Interface mutations in a nanobody designed against a Eubacteriales glutaredoxin

Target glutaredoxin sequence: MEIILFEYPGCPYCRQAERIIKQLKEEHPEYQNIEITVIDEVEHPEIADQYQYYYTPCFFKDRTKLYEADPSWSEGEVKEKLNRMFQELAK

Starting nanobody (VHH) sequence: QVQLVESGGGLVQPGGSLRLSCAASGFISRNDVMSWVRQAPGEGFEWVSSILGAGDTDDGDSAKGRFTTSRDDAKNTLYLQMSNLQPEDTGVYYCATEPYGYRDGGIDSWGQGTQVTVSS

Predicted starting complex, target first:
């Protein structure tokens, strides 16, 4: 199973999300098999331009957006939303 | 336009503490990320820490366990409380802002920096 993550170098919300994903995979062995392909949107604009999103990090499965960052979310809310995403992907 | 002014740097002995401040003039959105970045003599820039829109902090490896970042929205001021300082922490410390996670974002504004020197 392949999931695409769009980010840019130094993105603070991307660092937050990646740290949380590490935590979630440690807490949930069933998430370990979920592979995430990271695309640097600056290095690969030709790929990023094929997708419709405005904020990073942004996760897609195929062409379906699963998650897009929102600055109003606390770290706990981010973890809850990412956990829901992983739960669906693990089914 | 936002202007950022860092202060609180100085000379300290190893093991010492400093509190850096970054005063912002002009409007900073609560959603904007504020960060501390440092540059040691002859080195590139190193990310130290960030405080995100909801107030959560994220620390670089050099800051974990020793530095605390906080923000006083009423005073438009970012703080870095540094403890157990070592010679490798010597450098110029910059305050920076960047827009919340917009695509193709990045640091938008920088301060002039404040010098921290850790030496016996």
């Amino acid at each position: 199973m392949e999931i695409i993550l769009f980010e840019y170098p130094g993105c603070p919300y991307c660092r937050q999300a990646e740290r949380i994903i590490k935590q979630l995979k440690e807490e949930h062995p069933e998430y370990q098999n979920i592979e995430i392909t990271v695309i640097d949107e600056v290095e690969h604009p030709e790929i990023a331009d094929q997708y419709q999103y405005y904020y990073t990090p942004c996760f897609f499965k195929d062409r379906t957006k699963l998650y897009e960052a929102d600055p109003s979310w606390s770290e706990g809310e981010v973890k809850e939303k990412l956990n829901r995403m992983f739960q669906e992907l693990a089914k | 336009q936002v202007q950022l002014v860092e202060s609180g740097g100085g000379l300290v002995q190893p093991g010492g503490s400093l509190r850096l401040s970054c005063a912002a003039s002009g409007f900073i959105s609560r959603n904007d990320v504020m960060s501390w970045v440092r540059q040691a003599p002859g080195e590139g820039f190193e990310w130290v820490s960030s405080i995100l829109g909801a107030g959560d902090t994220d620390d670089g490896d050099s800051a974990k366990g020793r530095f605390t970042t906080s923000r006083d929205d009423a005073k438009n001021t970012l703080y870095l409380q540094m403890s157990n300082l070592q010679p490798e922490d010597t450098g110029v410390y910059y305050c920076a802002t960047e827009p919340y996670g917009y695509r193709d974002g990045g640091i938008d504004s920088w301060g002039q920096g404040t010098q921290v020197t850790v030496s016996s």

The site on the target combines helical residues, including Pro12, Tyr13, Arg15, Gln16, Arg19, Asp49 and Glu75, with loop residues such as Tyr8, Tyr55 and Pro71. At the start, the binder's CDR2 lies against target Pro12 to Arg19 and Glu75, while CDR3 reaches target Tyr8, Asp49 and Tyr55. Numbering is sequential along each chain rather than by an antibody scheme. All structures and binding outcomes come from computed models and their scoring, and none is measured.

The first step mutates binder Arg103 to Gly in CDR3, and predicted affinity is about the same. A salt bridge to target Asp49 disappears, while binder Tyr100 gains a hydrogen bond to the target Thr56 backbone and binder Tyr102 settles against target Ala48. These gains may offset the loss. Arginine is retained.

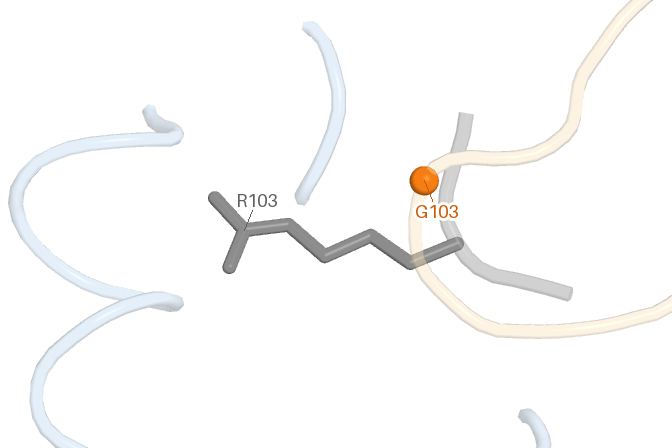
Arg103 to Gly, with the old binder overlaid on the new pose, shows the old side chain in gray and the new residue in orange, while target residues, blue in close-ups, are too distant to appear. The close-ups each come from a single predicted structure, whose polar contacts are dashed; some don't hold up in repeat predictions, and the text doesn't count them.

Mutating binder Leu52 to Arg in CDR2 makes predicted affinity far lower. Leucine rests against target Pro12, Tyr13 and Gln16, whereas the variant cannot be placed reliably on the target. A long, charged side chain probably suits this largely nonpolar patch poorly.

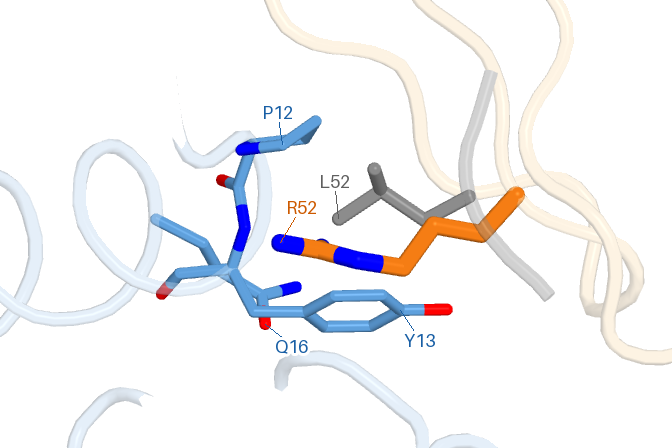
Leu52 to Arg is overlaid on the earlier pose beside target Pro12, Tyr13 and Gln16.

Binder Tyr102 to Phe in CDR3 is comparable by the score and is not kept. The tyrosine only grazes target Tyr8, Tyr54, Tyr55 and Thr56, and phenylalanine grazes Tyr54 alone, so the hydroxyl appears to contribute little.

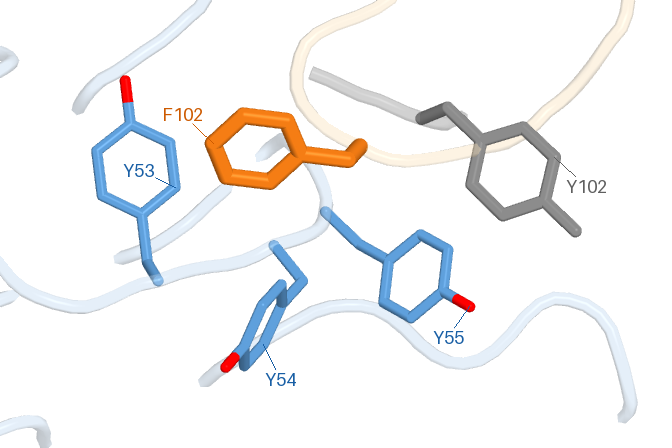
Tyr102 to Phe is shown with target Tyr53, Tyr54 and Tyr55.

Binder Gly105 to Tyr, also in CDR3, is superior by the score and becomes the best design so far. Glycine hardly reaches target Tyr8, but tyrosine packs against target Tyr8, Glu41 and Val42 and hydrogen bonds to Glu41. Binder Tyr100 also gains a hydrogen bond to the target Thr56 backbone. The ring plausibly covers unused surface while supplying a polar partner for the glutamate.

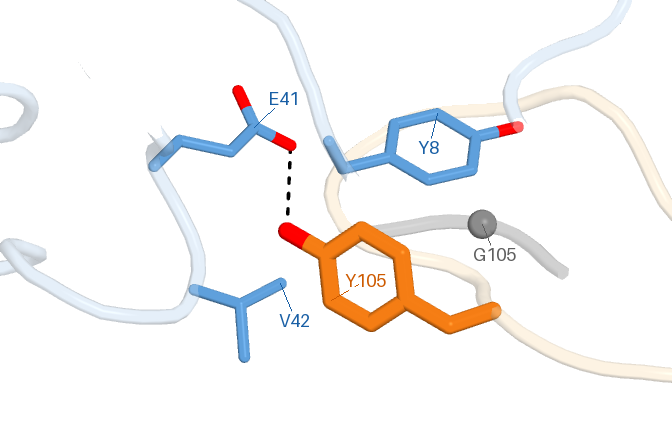
Gly105 to Tyr is shown with target Tyr8, Glu41 and Val42.

With Tyr105 in place, mutating binder Tyr102 to Arg lowers predicted affinity. The tyrosine now leans on target Tyr54. Arginine keeps that contact and adds packing with target Ala48 and Tyr53, hydrogen bonds to the Ala48 and Tyr54 backbones, and a salt bridge to Asp49. However, binder Leu52 loses target Pro12, and binder Arg103 loses a salt bridge it now makes with target Glu41. These losses may outweigh the local gains.

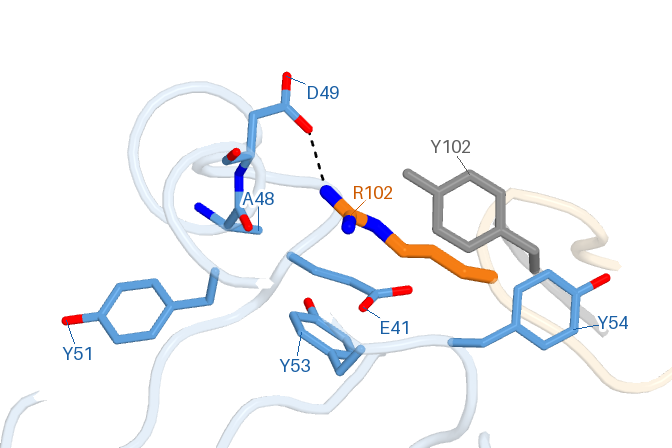
Tyr102 to Arg appears with target Ala48, Asp49, Tyr53 and Tyr54.

Binder Leu52 to Phe is inferior by the score. The ring retains leucine's contacts with target Pro12 and Tyr13 and adds Gln16, but the backbone hydrogen bond to target Tyr13 passes from binder Gly53 to binder Asn31. The extra bulk may shift CDR2.

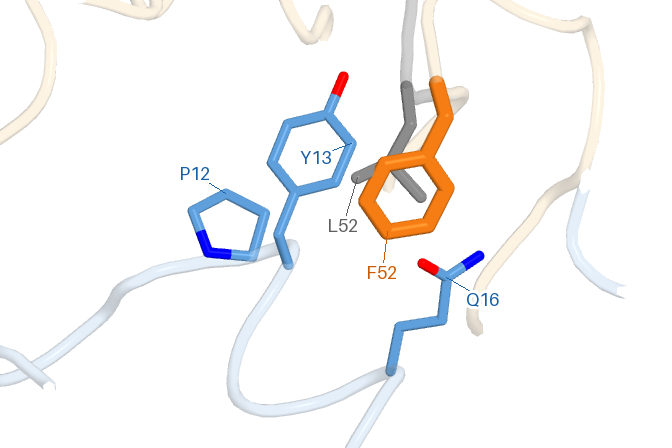
Leu52 to Phe is shown with target Pro12, Tyr13 and Gln16.

Mutating binder Tyr105 to Asn gives lower predicted affinity. Asparagine still meets target Tyr8 but gives up Glu41 and Val42. A new hydrogen bond from binder Glu98 to target Tyr8 and packing of binder Arg103 against target Glu41 apparently do not compensate.

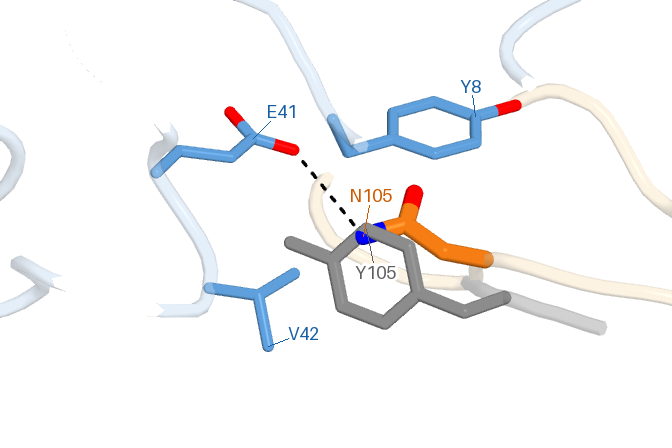
Tyr105 to Asn appears with target Tyr8, Glu41 and Val42.

Binder Asp56 to Val in CDR2 is inferior by the score. Valine stays against target Glu75 and removes a close pairing of negative charges, and binder Asn31 gains a backbone hydrogen bond to target Tyr13. Yet the aspartate's hydrogen bond to the Glu75 backbone is lost, which suggests that this bond is worth more than the repulsion costs.

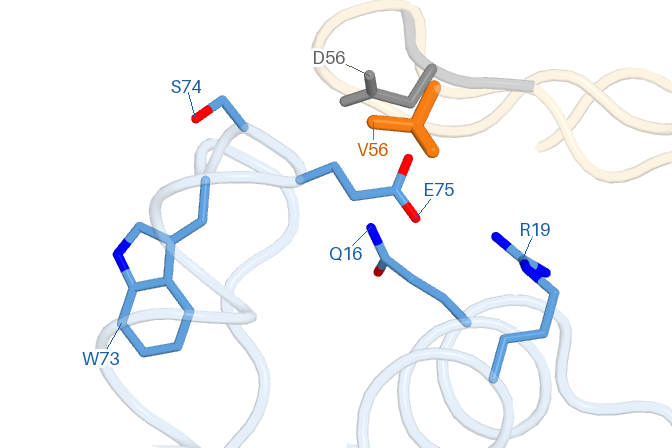
Asp56 to Val is shown with target Gln16, Arg19, Trp73, Ser74 and Glu75.

The step from binder Tyr105 to Ser lowers predicted affinity. Of the tyrosine's three partners, only target Tyr8 remains, although binder Arg103 gains packing with target Glu41 and Ala48. Like asparagine, serine seems too short to span the patch.

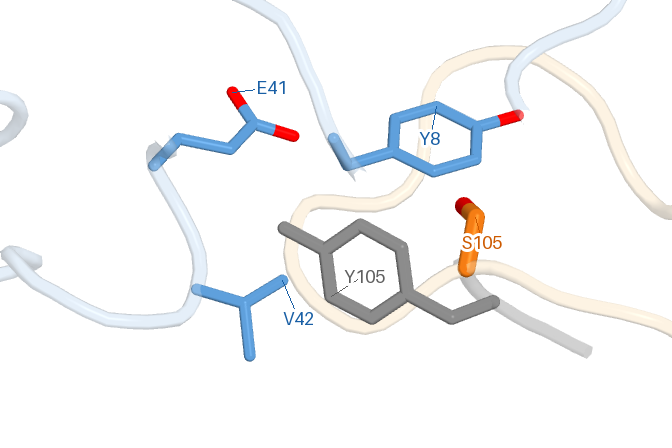
Tyr105 to Ser appears with target Tyr8, Glu41 and Val42.

Binder Gly101 to Ala in CDR3 leaves predicted affinity essentially unchanged. Both residues merely brush target Tyr54 and Tyr55, so the methyl group seems to find nothing useful. Glycine stays.

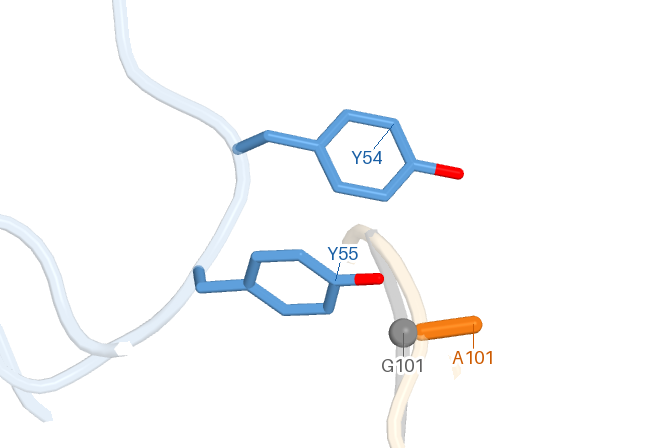
Gly101 to Ala is shown with target Tyr54 and Tyr55.

Mutating binder Asp58 to Glu in CDR2 yields higher predicted affinity, and it joins Tyr105 in the best design so far. Aspartate forms salt bridges with target Arg15 and Arg19. Glutamate keeps only the Arg19 bridge and approaches the like charge of target Glu75, but it packs against target Arg15 and Gln16. The extra methylene may allow a closer fit along this helix.

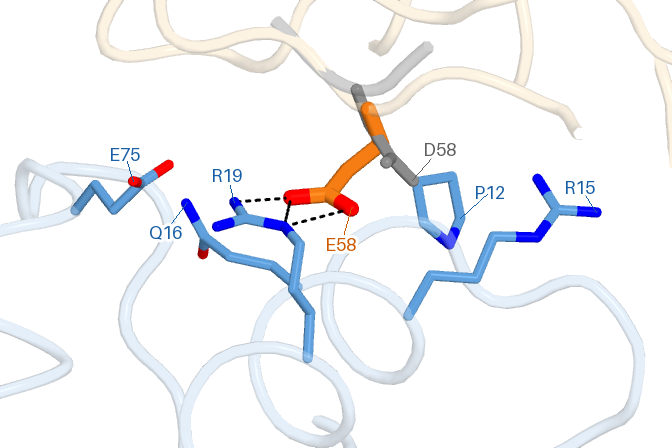
Asp58 to Glu appears with target Arg15, Gln16, Arg19 and Glu75.

Binder Tyr102 to Arg, tried now alongside Glu58, is again inferior by the score. Simple packing against target Tyr54 gives way to the same network with target Ala48, Asp49, Tyr53 and Tyr54. This time no loss appears elsewhere, so the contacts do not explain the result, and the earlier losses are unlikely to be the whole cause.

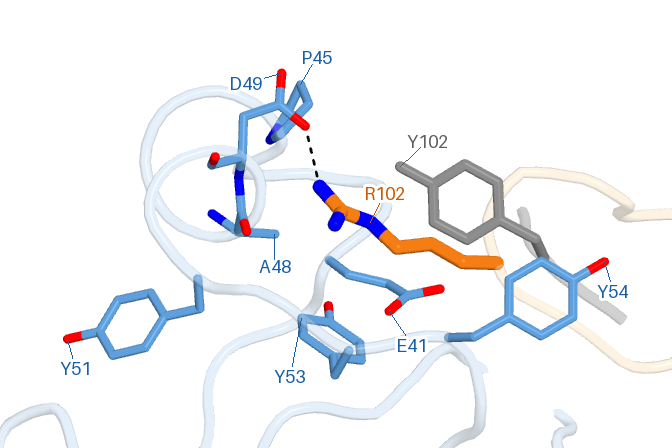
Tyr102 to Arg in the Glu58 design is shown with target Ala48, Asp49, Tyr53 and Tyr54.

Binder Ala54 to Gln in CDR2 is about level by the score and is not carried forward. Alanine skims the target loop from Pro71 to Ser74, whereas glutamine lies against Ser72, Trp73 and Ser74. The cost of ordering a flexible side chain may cancel the added contact.

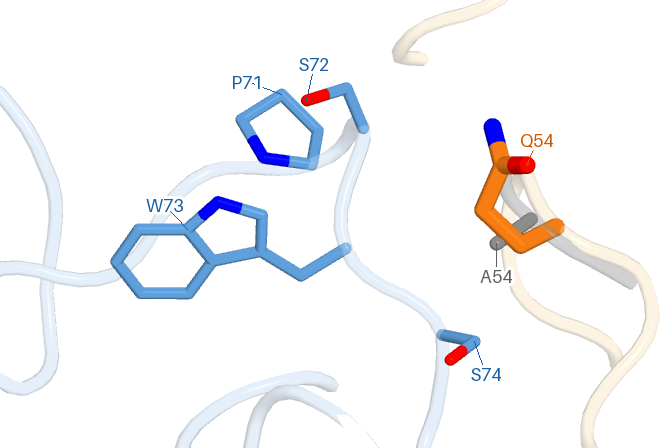
Ala54 to Gln appears with target Pro71, Ser72, Trp73 and Ser74.

For binder Tyr105 to Met, predicted affinity is lower. Methionine contacts target Val42 but loses Tyr8 and Glu41, and binder Glu58 no longer packs against target Arg15. Together with asparagine and serine, this suggests that neither hydrophobic length nor polarity alone replaces tyrosine.

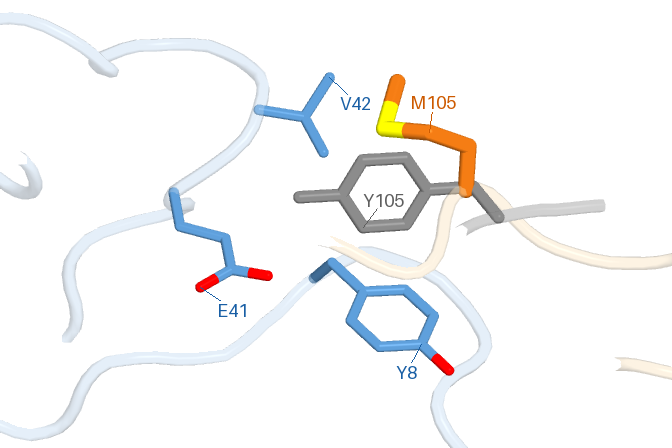
Tyr105 to Met is shown with target Tyr8, Glu41 and Val42.

Binder Gly53 to Ala in CDR2 is superior by the score and is added to the best design so far. The backbone hydrogen bond to target Tyr13 persists, and the new methyl group meets target Pro71. It probably fills a small nonpolar gap and may also stiffen the loop.

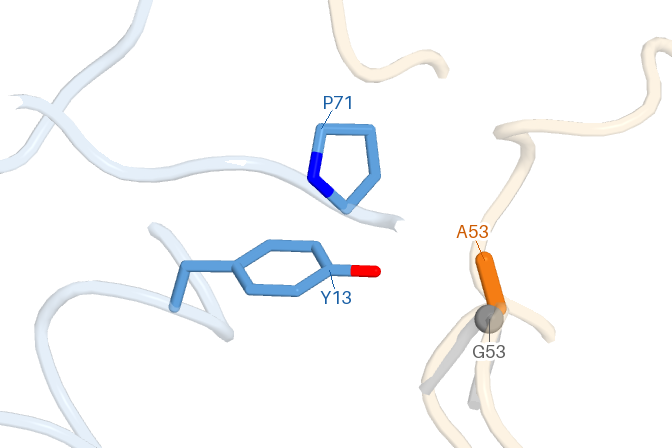
Gly53 to Ala appears with target Tyr13 and Pro71.

Mutating binder Arg103 to Asn lowers predicted affinity. Arginine forms salt bridges with target Glu41 and Asp49, while the shorter, neutral asparagine holds no lasting contact. Glycine is tolerated here in the starting design, where arginine pairs only with Asp49, so the charge may matter more once it engages both acids. The replacements also differ, which leaves this uncertain.

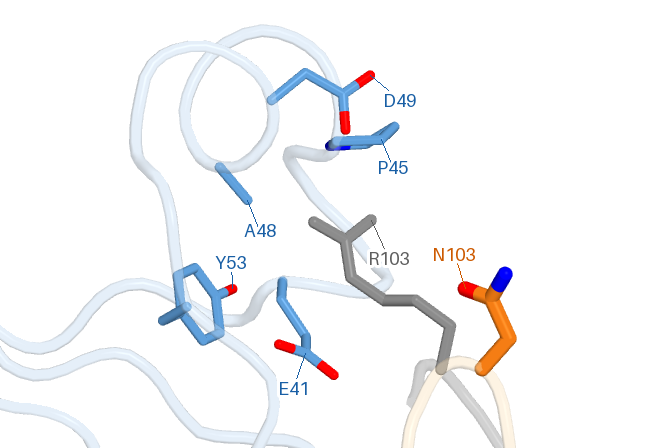
Arg103 to Asn is shown with target Glu41, Pro45, Ala48, Asp49 and Tyr53.

Binder Tyr100 to Met in CDR3 is inferior by the score. Methionine preserves packing with target Tyr13, Tyr55 and Pro71 and extends to Ala69 and Asp70, while binder Val33 gains target Tyr13. However, the tyrosine's hydrogen bond to the target Thr56 backbone disappears, as does one between binder Asn31 and target Tyr55. Broader packing seems not to replace the ring and these bonds.

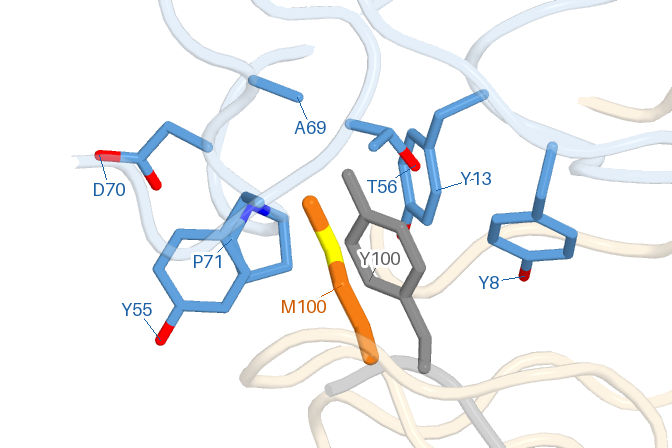
Tyr100 to Met appears with target Tyr13, Tyr55, Thr56, Ala69, Asp70 and Pro71.

The best design overall carries the binder mutations Gly53 to Ala, Asp58 to Glu and Gly105 to Tyr. Its predicted affinity is far higher than that of the starting design, and its interface is modelled with confidence.

Final nanobody sequence: QVQLVESGGGLVQPGGSLRLSCAASGFISRNDVMSWVRQAPGEGFEWVSSILAAGDTEDGDSAKGRFTTSRDDAKNTLYLQMSNLQPEDTGVYYCATEPYGYRDYGIDSWGQGTQVTVSS

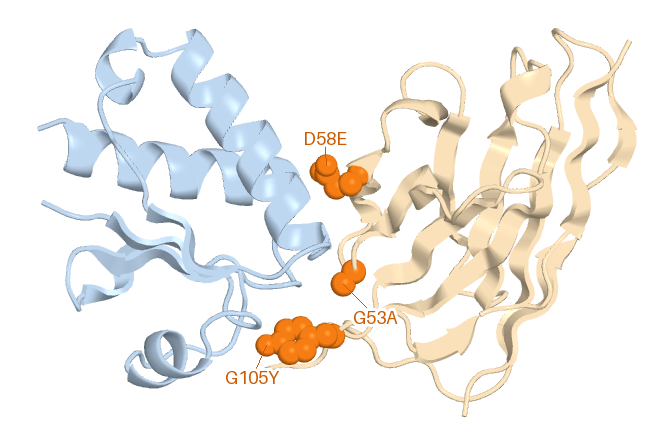
The final complex shows the target in pale blue and the binder in pale orange, with the side chains that differ from the start as orange spheres.

Against this target, the predictions favor CDR3 side chains that both pack and hydrogen bond: binder Tyr105 across target Tyr8, Glu41 and Val42, and binder Tyr100 among target Tyr13, Tyr55 and Pro71, bonded to the Thr56 backbone. They also favor a positive charge at binder position 103, facing target Glu41 and Asp49, and an aromatic residue at binder position 102, beside target Tyr54. In CDR2, they prefer the moderate size of Leu52 on target Pro12 and Tyr13, the small Ala53 on target Pro71, Asp56 bonded to the target Glu75 backbone, and Glu58 paired with target Arg19.

On the binder, the predictions disfavor arginine or phenylalanine at 52, arginine at 102, asparagine at 103, and mutations that give up the hydrogen bonds at 56, 100 or 105. Added contact alone, as at 54 and 102, is an unreliable guide to higher predicted affinity.